Engineer: The target is an HPt domain-containing protein from Bdellovibrionales.

Target sequence: MSEFKHVDKSAMLHLLEHAGDAGKDLIKSLLQLYESNTPGILSKMKEDIDSSSMGDLCQQAHSLKSSSMSLGAFKMAEVSASIENVLMKKQNREIEFFQEKLNELNQLFPITIEELEQVAKNMV

Starting nanobody: QVQLVESGGGLVQAGGSLRLSCAASGYTDDIFFMGWYRQAPGKERELVAGIMGVGDGTYYADSVKGRFTISRDNAKNTVYLQMNSLKPEDTAVYYCAAVVYRGGPKLYWGQGTQVTVSS

Analyst: All structures and outcomes here are computed, so the verdicts reflect predicted interface scores, not measured affinities.

Engineer: Numbering sequentially along each chain, how does the nanobody fare with F33D in CDR1 and V54F in CDR2?

Analyst: It scores far below the start, which remains the incumbent. Originally, binder Phe33 rests against target Leu26, Leu30 and Leu33, while Val54 touches target Ser63 and makes a backbone hydrogen bond to Asn37. The mutant cannot be placed reliably. Burying a charge among leucines is probably costly, but the two changes cannot be judged separately.

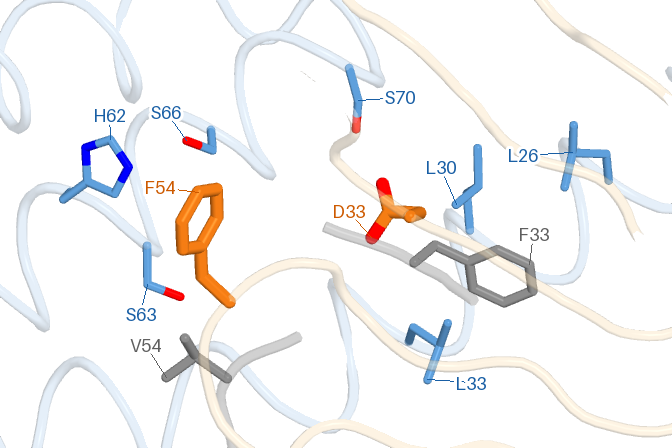
F33D and V54F near target Leu26, Leu30, Leu33 and Ser63, with old side chains gray, new ones orange and target residues blue. Dashes in these pictures mark polar contacts in a single prediction; the text follows the consensus of the predictions, so the two can differ.

Engineer: What about P105L in CDR3?

Analyst: That mutant is far inferior by the score. Proline touches target His14, Leu15 and Ser70. Leucine keeps His14 and Leu15 and adds a backbone hydrogen bond to His14, but leaves Ser70, and binder Tyr37 loses its bond to the backbone of target Ala22. The longer side chain may shift how the nanobody sits.

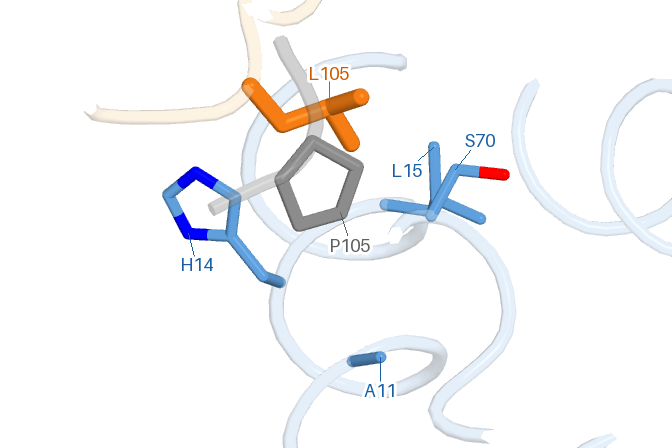
P105L beside target Ala11, His14, Leu15 and Ser70.

Engineer: And G55L with T58W, both in CDR2?

Analyst: Predicted binding is much weaker. Binder Gly55 only grazes target Asn37, as Thr58 does target Leu33, and the mutant has no dependable binding geometry. Added bulk or lost glycine flexibility could disturb the loop, though neither change is isolated.

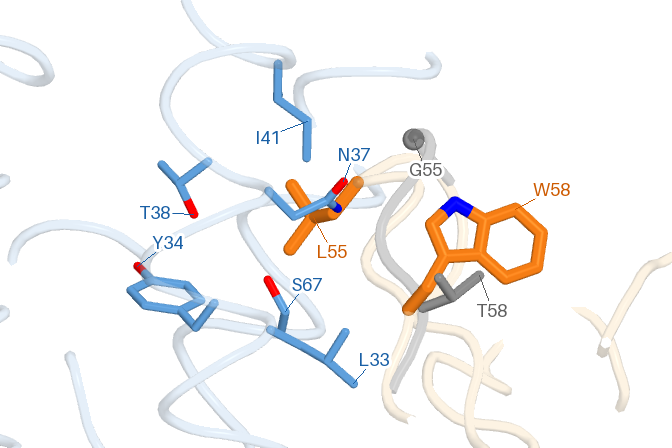
G55L and T58W laid onto the incumbent's pose, near target Leu33, Asn37 and Ile41.

Engineer: In the same loop, what do G53W and G57S do together?

Analyst: They score above the incumbent, and both carry forward. Gly57 offers only a backbone hydrogen bond to target Asn37. Serine keeps it, nestles against target Ser36 and Asn37, and hydrogen-bonds to their side chains and backbones. Binder Val54 also gains contact with target Ile41. Position 53 has no consistent target contact before or after, so serine looks the likelier contributor, but this pair alone cannot establish that.

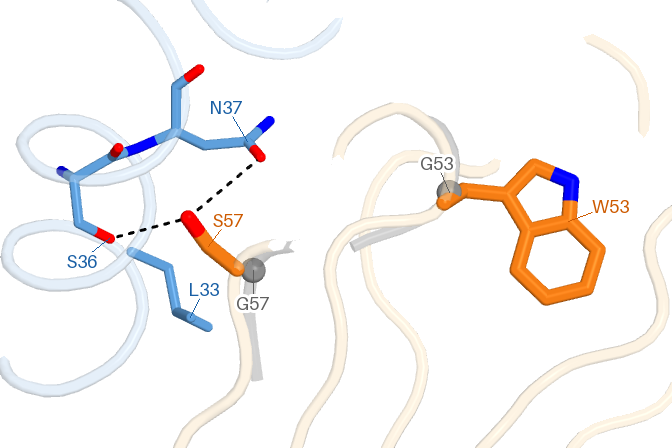
G53W and G57S with target Leu33, Ser36 and Asn37.

Engineer: From that incumbent, how does S57M do?

Analyst: It scores far lower. Methionine still touches target Asn37, but serine's hydrogen bonds disappear. Binder Asp30 and Asp56 also lose their bonds to target His62 and Asn37, respectively, and Val54 leaves target Ile41. A long, nonpolar side chain seems poorly suited to this polar spot.

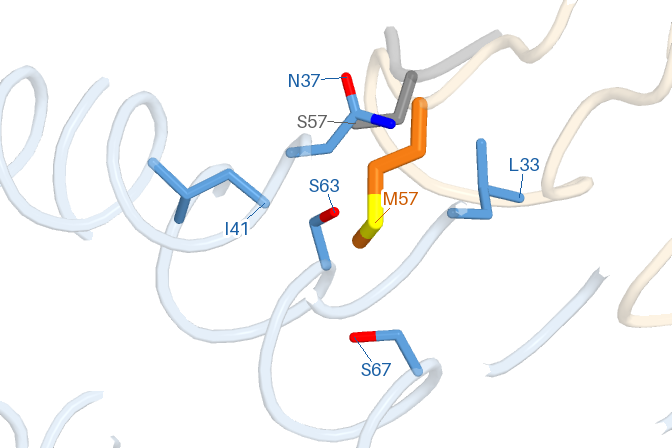
S57M near target Leu33, Asn37 and Ile41, with the old binder laid onto the new pose.

Engineer: What if S57G restores the glycine?

Analyst: The mutant is predicted to bind more weakly, so Ser57 stays. Glycine retains only the backbone bond to target Asn37. Because binder Trp53 is present in both designs, this comparison isolates a benefit from serine, plausibly through its hydroxyl. Whether the tryptophan helps remains open.

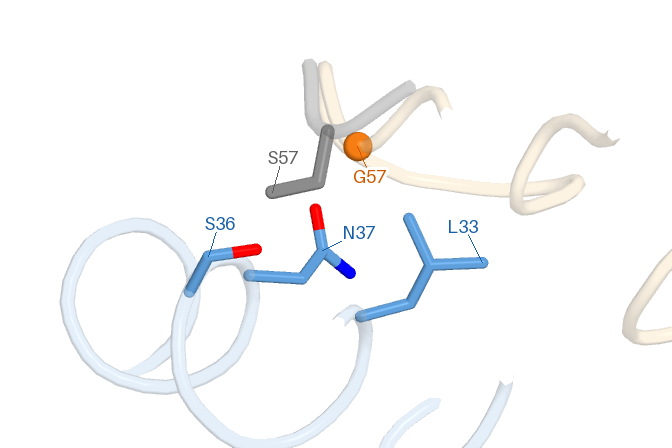
S57G beside target Leu33, Ser36 and Asn37.

Engineer: How does V99K in CDR3 compare?

Analyst: It falls far below the incumbent. Valine lies against target Leu26, whereas the lysine mutant finds no convincing placement. The likely difficulty is fitting a long, charged side chain where a compact hydrophobic one meets a leucine.

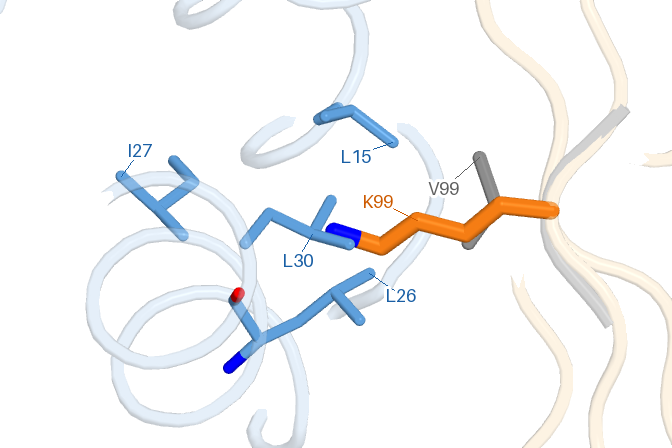
V99K laid onto the incumbent's pose, near target Leu15, Leu26, Ile27 and Leu30.

Engineer: And M52S in CDR2?

Analyst: By the score, it is far inferior. Methionine spans target Leu33 and Asn37. Serine still touches that leucine and now hydrogen-bonds to Asn37, and binder Leu47 gains contact with target Asp25. However, binder Asp30 loses its bond to target His62, Phe32 leaves target Ser67, and Ser57 loses its bond to the backbone of target Ser36. Methionine's bulk may support the surrounding interface in a way that a new hydrogen bond cannot replace.

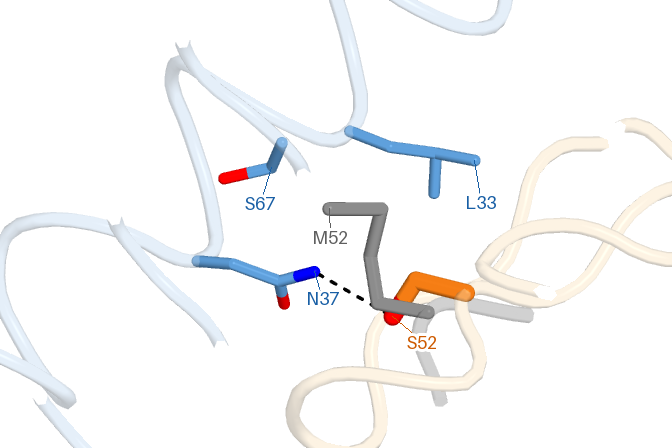
M52S with target Leu33, Asn37 and Ser67.

Engineer: Back in CDR3, what does P105T give?

Analyst: It is predicted to bind more tightly and becomes the incumbent. Proline at this stage touches target Ala11, Leu15 and Ser70, with a backbone bond to His14. Threonine keeps only Leu15. Elsewhere, binder Phe32 and Tyr101 both gain contact with target Ser66, while Ser57 loses its close packing against target Ser36. The benefit may be indirect: threonine, more compact than leucine and less constrained than proline, could let those aromatic residues settle.

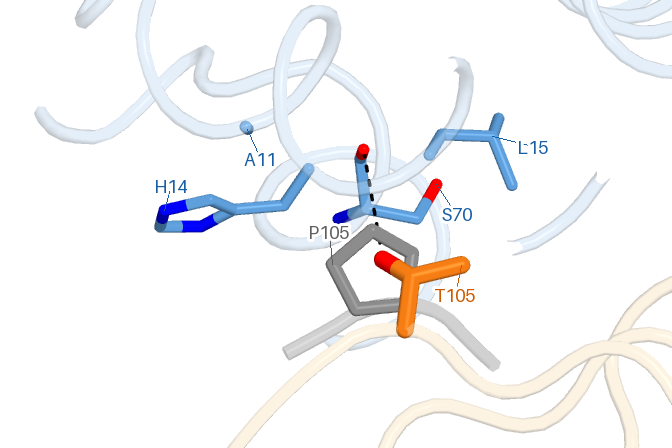
P105T beside target Ala11, His14, Leu15 and Ser70.

Engineer: What happens with V54G in CDR2?

Analyst: That change scores below the incumbent. Glycine preserves the backbone bond to target Asn37 but gives up valine's contact with Ser63. Binder Phe32 and Tyr101 leave target Ser66, and Tyr59 leaves target Gln32. In return, binder Asp29 gains a backbone bond to target His62 and Phe32 reaches target Leu71, apparently too little to compensate. Valine may both fill space and steady the loop.

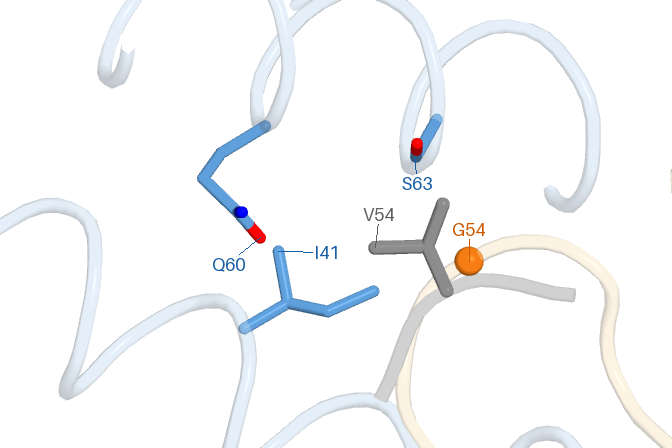
V54G near target Ile41, Gln60 and Ser63.

Engineer: And Y59H, further along CDR2?

Analyst: The score is essentially level, and the incumbent keeps Tyr59. Either ring lies against target Ser29, Gln32 and Leu33, and histidine adds a hydrogen bond to Gln32. That bond may gain little because it replaces bonds to water.

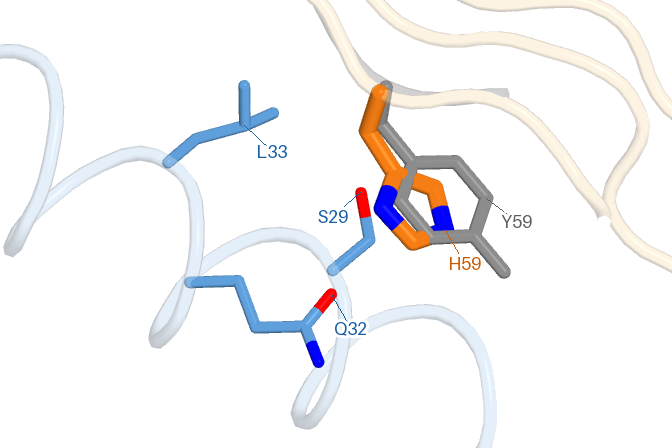
Y59H with target Ser29, Gln32 and Leu33.

Engineer: How does L107T in CDR3 fare?

Analyst: It is expected to bind far more weakly. Leucine covers target Ala19 and Leu26 and makes a backbone bond to His18. With threonine, the complex is too uncertain to read contacts from. A shorter, more polar side chain probably covers this nonpolar patch poorly.

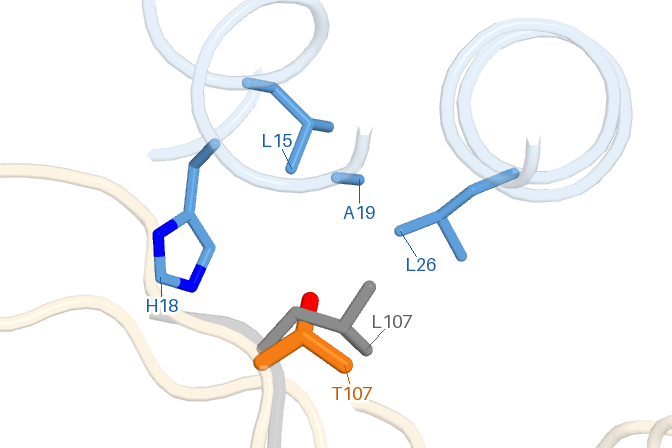
L107T laid onto the incumbent's pose, near target Leu15, His18, Ala19 and Leu26.

Engineer: What about V99W?

Analyst: This mutant scores far below the incumbent. Valine contacts target Leu26, but no trustworthy arrangement emerges with tryptophan. Since both lysine and a large aromatic residue fare badly, limited room is a plausible shared cause, and charge alone cannot explain both.

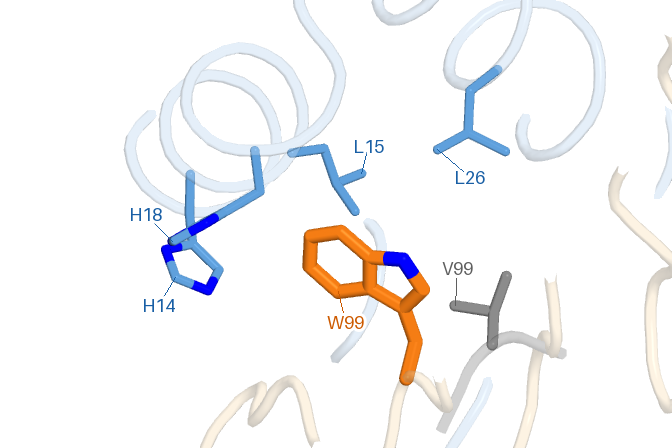
V99W near target His14, Leu15, His18 and Leu26.

Engineer: What does F33L do in CDR1?

Analyst: It is superior by the score and takes over as the incumbent. Phenylalanine touches target Leu26, Leu30 and Leu33, and the new leucine keeps the latter two. Binder Val99 also loses contact with target Leu26, while Thr105 gains a backbone bond to target His14. The contacts do not clearly explain the gain, though a smaller side chain that remains hydrophobic may fit more comfortably.

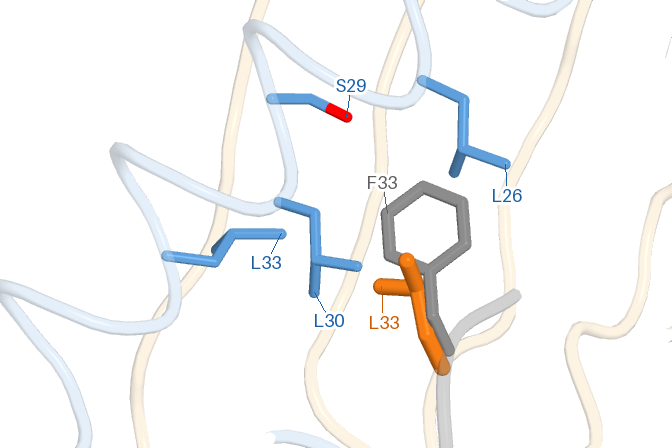
F33L facing target Leu26, Ser29, Leu30 and Leu33.

Engineer: And Y101I in CDR3?

Analyst: Modelled binding is far weaker, so Tyr101 stays. Tyrosine lies across target Ser66, Met69 and Ser70, while the isoleucine mutant's placement is unresolved. A broad, flat ring probably covers this helical surface better than a branched side chain.

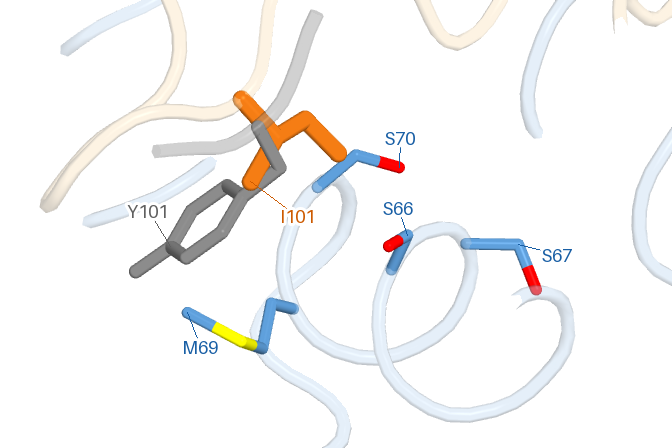
Y101I beside target Ser66, Ser67, Met69 and Ser70.

Engineer: Which design is best overall?

Analyst: The incumbent carrying F33L, G53W, G57S and P105T. It scores far above the start, and its interface is predicted with confidence.

Its sequence is: QVQLVESGGGLVQAGGSLRLSCAASGYTDDIFLMGWYRQAPGKERELVAGIMWVGDSTYYADSVKGRFTISRDNAKNTVYLQMNSLKPEDTAVYYCAAVVYRGGTKLYWGQGTQVTVSS

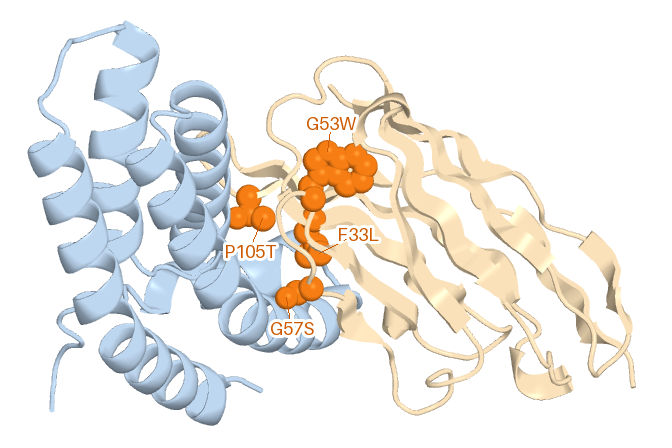
The final complex, with the target pale blue, the binder pale orange and side chains that differ from the start as orange spheres.

Engineer: What does this target want from a binder?

Analyst: The predictions favor well-sized hydrophobic side chains against its helices: binder Leu33 on target Leu30 and Leu33, Met52 on target Leu33 and Asn37, Val54 on target Ile41 and Ser63, and Leu107 on target Ala19 and Leu26. They also favor a small hydrogen-bonding serine at binder position 57, facing target Ser36 and Asn37. In CDR3, they prefer compact valine at 99, aromatic tyrosine at 101 and threonine at 105. Binder position 59 accepts tyrosine or histidine. Binder Asp30, Phe32 and framework residues such as Tyr37 also meet the target, but their preferences are untested.

The predictions argue against long side chains at binder positions 57, 99 and 105, against trimming 52, 54 or 107, and against removing the ring at 101. Charge at 33 and bulk at 54, 55 or 58 are suspect too, although that evidence comes only from paired changes.